Q: How does a minibinder grip a mostly helical surface where leucines, alanines and a tyrosine lie beside charged side chains? That is the problem at this site on a bacterial NifU-like protein.

The target sequence is: MSDAADLYQELILQHSRTPRHFGPLPQATHTAAGDNPLCGDRYQIRVQVDENGIIRDGAFEGVGCAISKASGSLLLDAVIGHSRDEFERLFQDFHAVVRGDEQSPAAIARLGKLAAFAGIWKYPARVKCAILCWHALRGALAGEHSATTE

The starting binder is: MTLEEALEKLAEKLAEEFLDDDDYDITDALMQIAAVIYLYKNGMSSALEAFKINPGYVETLKKALKSKKLDKEIRDLIKEIIEIVENN

Folding the sequences together gives this model.
Amino acid sequence: MSDAADLYQELILQHSRTPRHFGPLPQATHTAAGDNPLCGDRYQIRVQVDENGIIRDGAFEGVGCAISKASGSLLLDAVIGHSRDEFERLFQDFHAVVRGDEQSPAAIARLGKLAAFAGIWKYPARVKCAILCWHALRGALAGEHSATTE
Amino acid sequence: MTLEEALEKLAEKLAEEFLDDDDYDITDALMQIAAVIYLYKNGMSSALEAFKINPGYVETLKKALKSKKLDKEIRDLIKEIIEIVENN
Repeated sequence: MSDAADLYQELILQHSRTPRHFGPLPQATHTAAGDNPLCGDRYQIRVQVDENGIIRDGAFEGVGCAISKASGSLLLDAVIGHSRDEFERLFQDFHAVVRGDEQSPAAIARLGKLAAFAGIWKYPARVKCAILCWHALRGALAGEHSATTE
Repeated sequence: MTLEEALEKLAEKLAEEFLDDDDYDITDALMQIAAVIYLYKNGMSSALEAFKINPGYVETLKKALKSKKLDKEIRDLIKEIIEIVENN
């Protein structure tokens, strides 16, 4: 019915309408806010990190555009069960791809479901939407309470 | 049929029936298949190469097979894809 680009757009919209991991996390050990002042996206990211540095659970809540909400949903899918170092490596790969700095098929293949965002560099304003929750999670893991306050 | 033909047929069938479905195992499979199709259409030499780089693509398909919502035709396509990938 639709070509591959249309299919990606619809799948991203699905995650924006019914995001996974959206809500509170009472047992959170780390939390931070992410704020994109240009578009008004604002999220709280909460994770439970165990004594071995493994992200055991995660949630986010807030308001934002379809891209930022879908990205937060897929981020938490990808990092639950993984270490802080694994998140950082994934974020570096994801960020390079969504900025268009890395376009090799192998790098995109390593992203799995996140490959759906591979074309977003053509829309620079959407890059900031796609990475907002990632910056917030990095901040939460570093002990910060906010990635951006203004 | 070829691996690429099976993947494109599977994506078409899943999108027609399950695009808005709340079964994340099925929609994750659709998203992963869409990623593989994008890759071989955009510089990767074959779909098989994508499966070799990231074992998660096969795991997602195996997880989708556990769903009771899939009809026989879709299940047979997924099984054929897994067999091709695992025998090469």

A: It has to cover the nonpolar patch while accommodating the charges. The binder's second helix lies across target Leu7, Tyr8, Leu11 and Lys113, while later segments meet the target from Pro105 to Gly112. All structures and binding changes here are computed predictions, not measurements.

Q: Were the binder to carry Y38W, how would it fare against the starting design?

A: Likely worse. Binder Tyr38, in the second helix, rests against target Tyr8. With tryptophan, no reliable binding arrangement emerges, so the larger ring may not fit there.

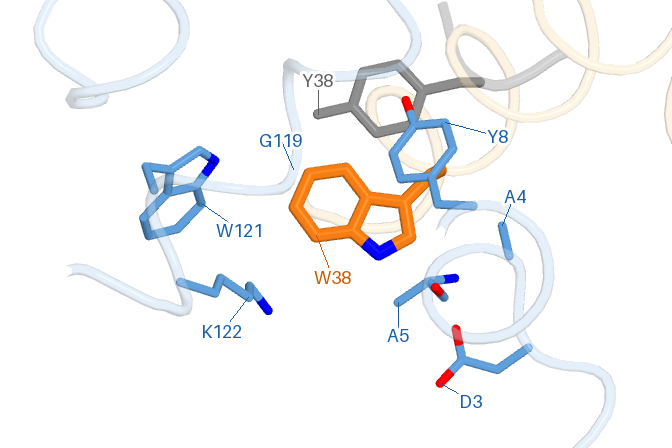
Y38W near target Ala4, Tyr8 and Trp121, with the old side chain gray, the new one orange and target residues blue. Here and below, any dashes link polar atoms that lie close in one sampled model; only those that persist from model to model count as bonds in the text.

Q: Does L39R gain or lose affinity?

A: It is predicted to lose a great deal. Binder Leu39, in the same helix, sits against target Pro105, Ile108 and Ala109. The arginine design cannot be placed with confidence, plausibly because this nonpolar patch offers its charge no partner.

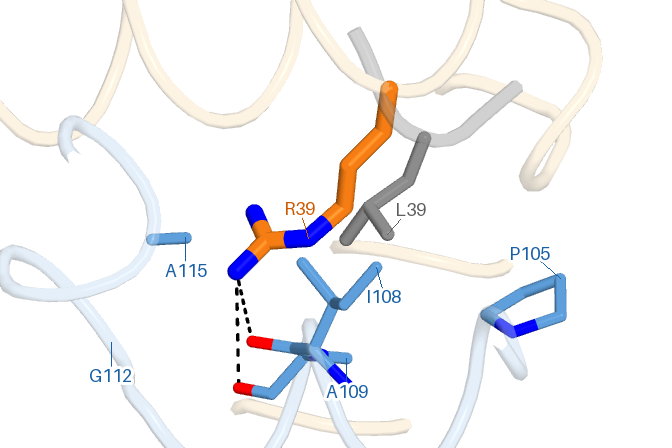
L39R beside target Pro105, Ile108 and Ala109.

Q: I'm considering ordering D28Y+A35W. Does it bind better or worse?

A: Worse, by prediction, and its placement is uncertain. Binder Asp28 forms salt bridges with target Arg20 and Lys113, and binder Ala35 has a backbone hydrogen bond to target Tyr8. Lost charge pairing or crowding by tryptophan could be responsible.

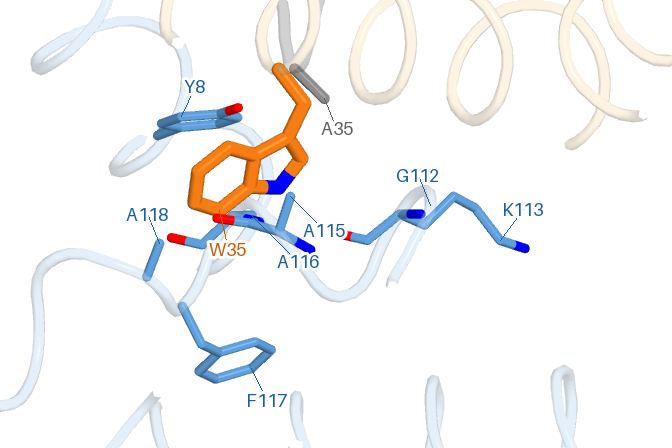
A35W laid onto the earlier pose, near target Tyr8, Gly112 and Ala116.

Q: True or false: T27S+M44F would outperform the starting design.

A: False, it is expected to underperform. Binder Thr27 contacts target Gln14, and Met44, in a binder loop, contacts target Pro105. One replacement removes a methyl group and the other adds a rigid ring, but there is no dependable complex to show which matters.

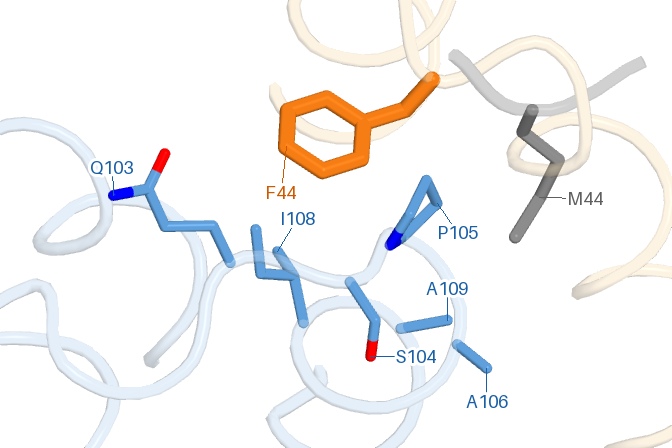
M44F laid onto the earlier pose, near target Pro105 and Ile108.

Q: How would Y24K+M31F fare?

A: Likely worse. Binder Tyr24 hydrogen-bonds to the backbone of target Thr18 and leans on Arg20, while binder Met31 nestles among target Leu11, Leu74 and Lys113. The new contacts are unresolved, and neither replacement can be blamed alone.

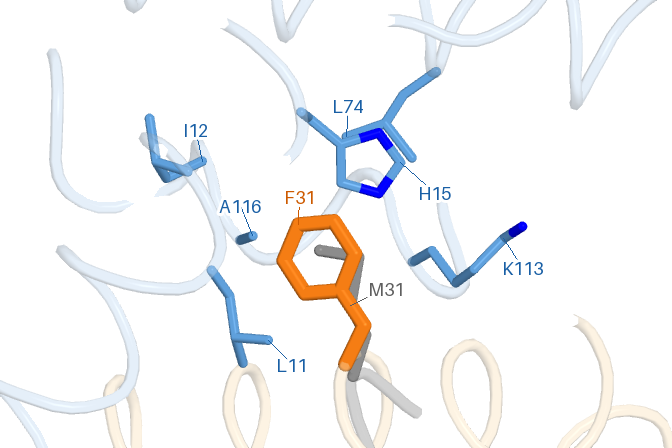
M31F among target Leu11, Leu74 and Lys113.

Q: Is affinity gained or lost with Q32Y?

A: A large gain is predicted, and this design becomes the current lead. Like the glutamine, Tyr32 in the binder's second helix lies against target Gly112 and Lys113. Its flat ring may cover the glycine backbone and lysine's carbon chain more fully. Binder Ile53 also picks up contact with target Arg110, and binder Tyr57 with target Ala109.

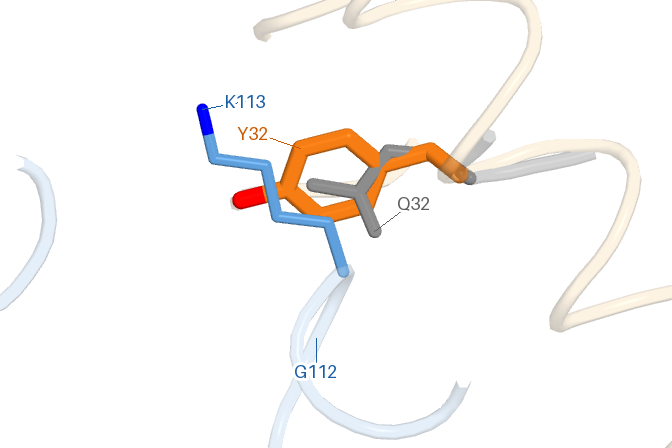
Q32Y beside target Gly112 and Lys113.

Q: If I order Y24K+D25N on top of that, should I expect better or worse binding?

A: Better, in the prediction, so both join Q32Y in the current lead. Binder Lys24 still touches target Arg20, but gives up the tyrosine's hydrogen bond and brings like charges together. Binder position 25 has no lasting contact either way, and binder Tyr57 leaves target Gly112. These contacts do not explain the gain.

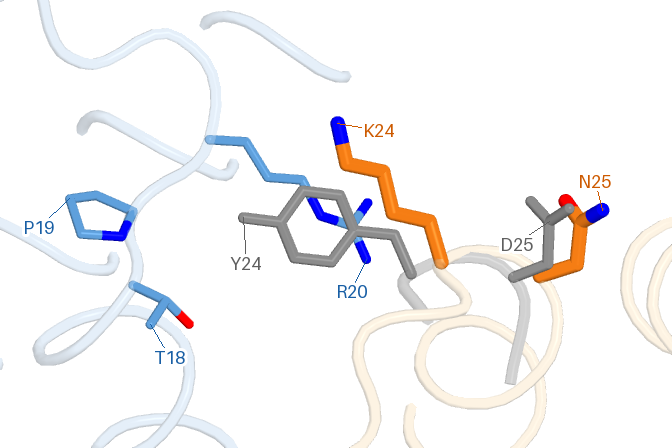
Y24K+D25N with target Thr18, Pro19 and Arg20.

Q: True or false: A35M+I37W would beat the current lead.

A: False, it is predicted to fall far behind, with no trustworthy placement. In the binder's second helix, Ala35 sits at target Tyr8 and Ile37 touches target Ala4. Both replacements add bulk, which may hold the helix off the surface.

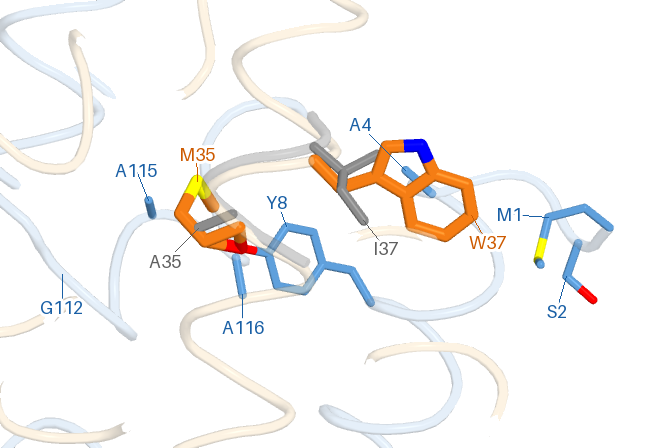
A35M+I37W near target Ala4, Tyr8 and Ala115.

Q: Were the binder to carry L19G, how would it compare?

A: Likely far worse. Leu19, in a binder loop, lies against target Glu10 and Leu11; glycine makes a backbone hydrogen bond to target Gln14 instead. Binder Lys24 also nears the like charge of target Lys113, and binder Tyr57 loses packing against target Ala109. Glycine may leave the loop too flexible.

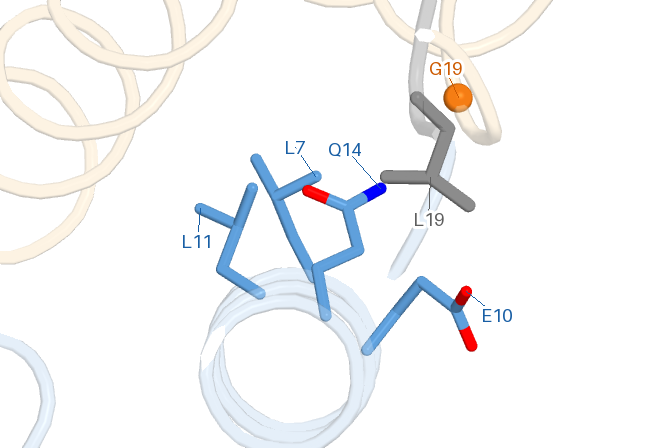
L19G near target Glu10, Leu11 and Gln14.

Q: Does L39F+Y57Q gain or lose affinity?

A: Modelled affinity drops sharply, and the binder shifts. Its residue 39 leaves the target's Pro105 patch for Tyr8 and Gly119. Its residue 57, in the fourth helix, loses the hydrogen bond to the backbone of target Ala109 and only grazes Gly112. Some contacts form elsewhere, but apparently do not compensate.

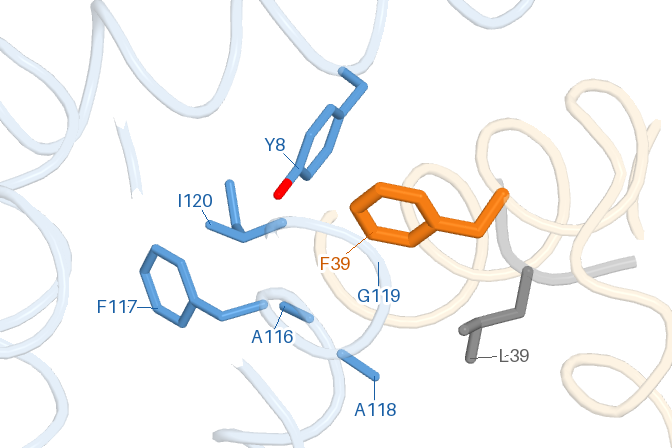
L39F near target Tyr8 and Gly119, with the old binder laid onto the new pose.

Q: Is Y32D+I53V worth ordering for better binding?

A: No, predicted binding is far worse, with no settled arrangement. Aspartate removes the ring lying over target Gly112 and Lys113. Valine shortens a side chain in the binder's third helix that reaches target Ala106, Ala109 and Arg110. Either could cost nonpolar coverage.

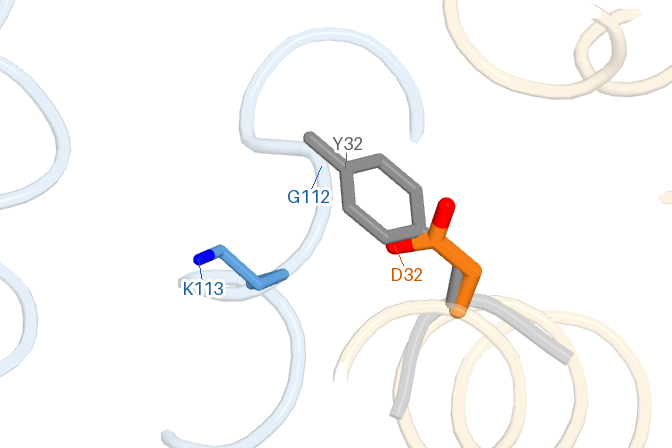
Y32D laid onto the earlier pose, beside target Gly112 and Lys113.

Q: True or false: D20Q+T60S would outperform the current lead.

A: True, it is predicted to, and both replacements are carried forward. Binder loop residue 20 trades a salt bridge with target Arg17 for glancing contact with Gln14 and Arg17. Binder residue 60, in the fourth helix, has no persistent target contact before or after. The reason for the improvement is not apparent.

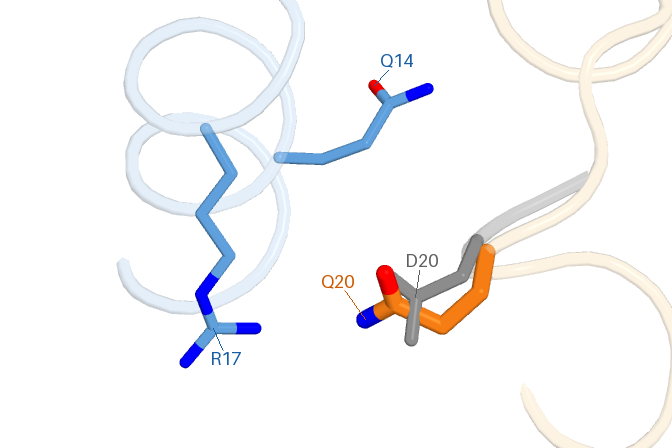
D20Q near target Gln14 and Arg17.

Q: How would a binder carrying L30P fare?

A: Likely far worse. Binder Leu30 meets target Leu7 and Leu11, whereas proline reaches only Leu11. Proline also disrupts helical hydrogen bonding, which may be why binder Thr27, Asp28 and Met31 lose contacts that the current lead makes with target Arg20, Lys113 and His15, respectively.

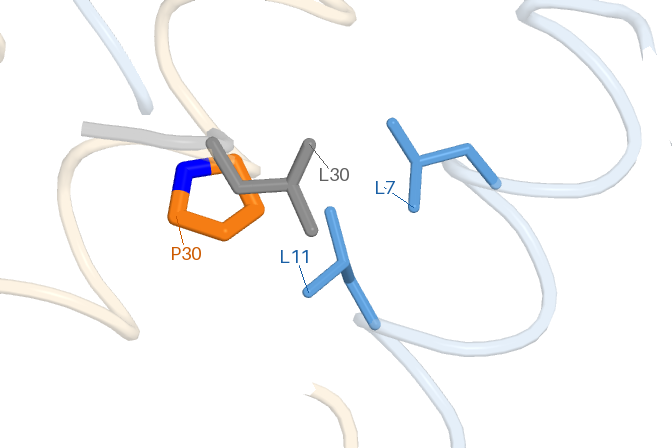
L30P beside target Leu7 and Leu11.

Q: Does affinity rise or fall with L19K?

A: Neither; predicted affinity is about the same, and the current lead keeps Leu19. Lysine gives up target Glu10 and Leu11 and merely brushes Gln14. That suggests glycine's penalty here has more to do with backbone freedom than with losing leucine's contacts.

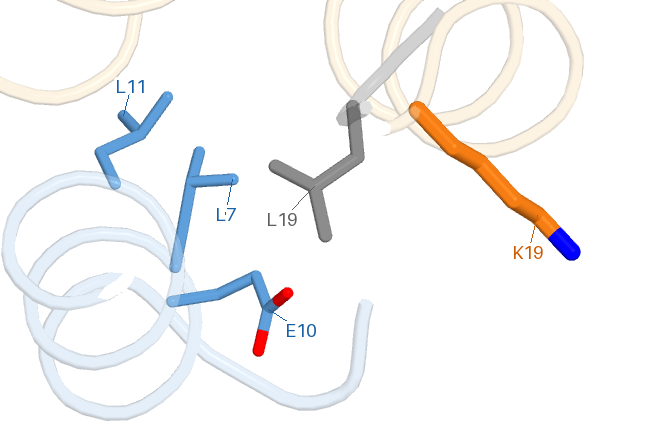
L19K near target Leu7, Glu10 and Leu11.

Q: Suppose I order A35E+Y57V. Does it bind better or worse?

A: Far worse, by prediction, and its position is unclear. Glutamate puts charge and bulk close to target Tyr8, while valine cannot reproduce the hydrogen bond from binder Tyr57 to the backbone of target Ala109. Either might do the damage.

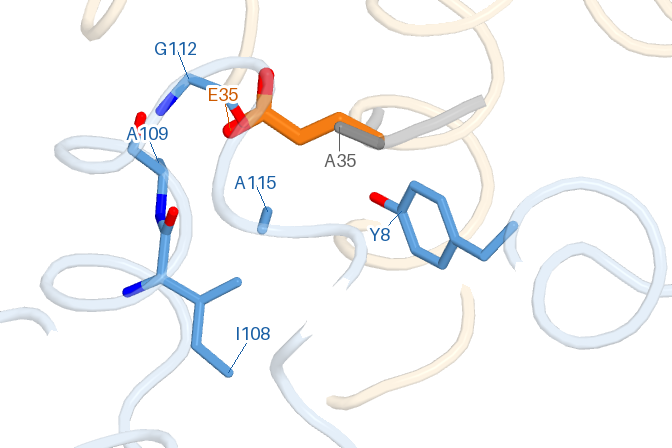
A35E near target Tyr8, Ile108 and Gly112.

Q: True or false: M31F+M44F would improve on the current lead.

A: False, it is expected to do far worse. Binder Phe31 adds target Tyr8 and Ile12 to methionine's contacts, and binder Phe44 adds target Ile108. Yet binder Asp28, Leu39 and Tyr57 lose packing against target Lys113, Pro105 and Ala109, respectively. The rigid rings may make room at their neighbours' expense.

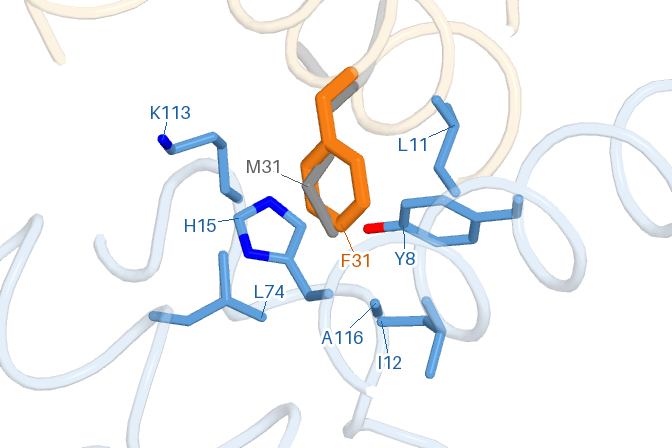
M31F among target Tyr8, Ile12, His15 and Leu74.

Q: Were the binder to carry G43P, how would it do?

A: Likely far worse. Gly43, in a binder loop, only skims target Pro105. Proline makes fuller contact there, but binder Met31 loses target His15. The loop may need a backbone shape that glycine allows and proline forbids.

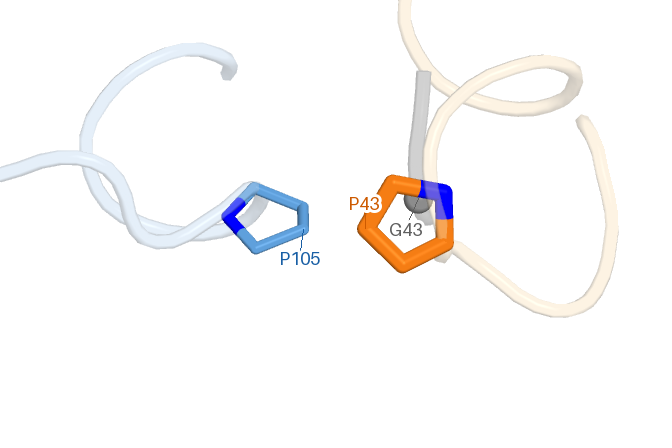
G43P beside target Pro105.

Q: Does D28G+Y32F gain or lose affinity?

A: A large loss is predicted, with no reliable complex. Glycine removes the salt bridges to target Arg20 and Lys113 and may loosen the binder's helix. Phenylalanine drops the hydroxyl from the ring over target Gly112. The two effects cannot be separated.

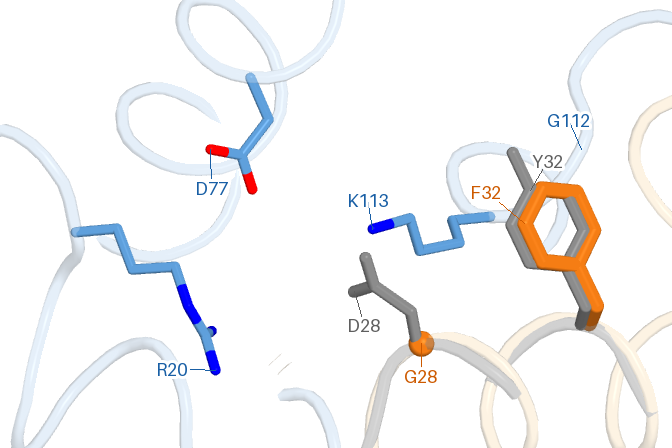
D28G+Y32F with target Arg20, Asp77, Gly112 and Lys113.

Q: Would ordering M31F+L39N get me a better or worse binder?

A: A far worse one is expected. Binder Phe31 again broadens its contacts, but polar Asn39 makes only faint contact with target Ile108 and Ala115, giving up leucine's hold on the nonpolar patch. Binder Met44 slides from target Pro105 to Ile108, and binder Thr27 loses its hydrogen bond to target Arg20. Both replacements may contribute.

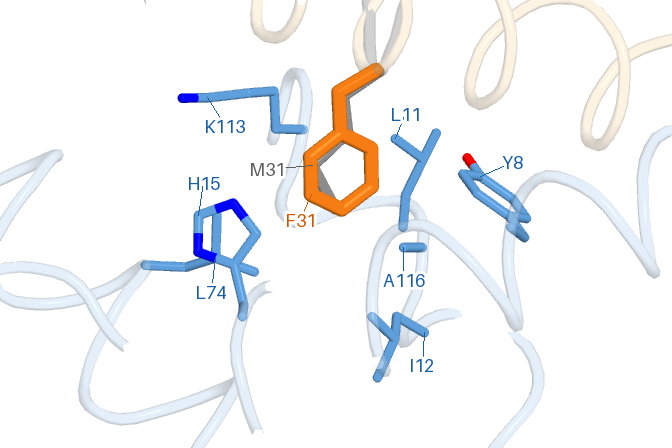
M31F with target Tyr8, Leu11, Ile12 and Lys113.

Q: Which design comes out best overall?

A: The one carrying D20Q+Y24K+D25N+Q32Y+T60S, which has a confidently modelled interface and is predicted to bind far better than the start.

Its sequence is: MTLEEALEKLAEKLAEEFLQDDDKNITDALMYIAAVIYLYKNGMSSALEAFKINPGYVESLKKALKSKKLDKEIRDLIKEIIEIVENN

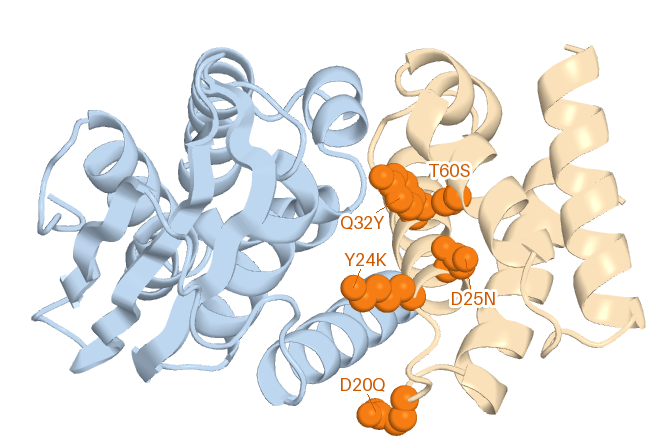
The whole final complex, with the target pale blue, the binder pale orange and side chains that differ from the start as orange spheres.

Q: So what does this target want from a binder?

A: The predictions favor an intact second helix with a closely fitting nonpolar face. Binder Leu30, Met31, Ala34 and Tyr38 cover the target around Leu7, Tyr8 and Leu11, and binder Leu39 covers target Pro105, Ile108 and Ala109. Tyrosine at binder position 32, over target Gly112 and Lys113, is the one gain traceable to a single replacement.

Less certainly, because the evidence comes from paired replacements, they favor a binder with a flexible methionine at 31, a small residue at 35 and an acid at 28 facing target Arg20 and Lys113. The same goes for binder Met44, Ile53 and Tyr57 along the target helix that begins near Pro105. Binder position 19 tolerates lysine, and neither the salt bridge at 20 nor the hydrogen bond at 24 appears essential.

They disfavor proline at binder positions 30 and 43, glycine at 19, arginine at 39 and tryptophan at 38. Extra contact at one position is no guarantee of better predicted binding when the rest of the interface pays for it.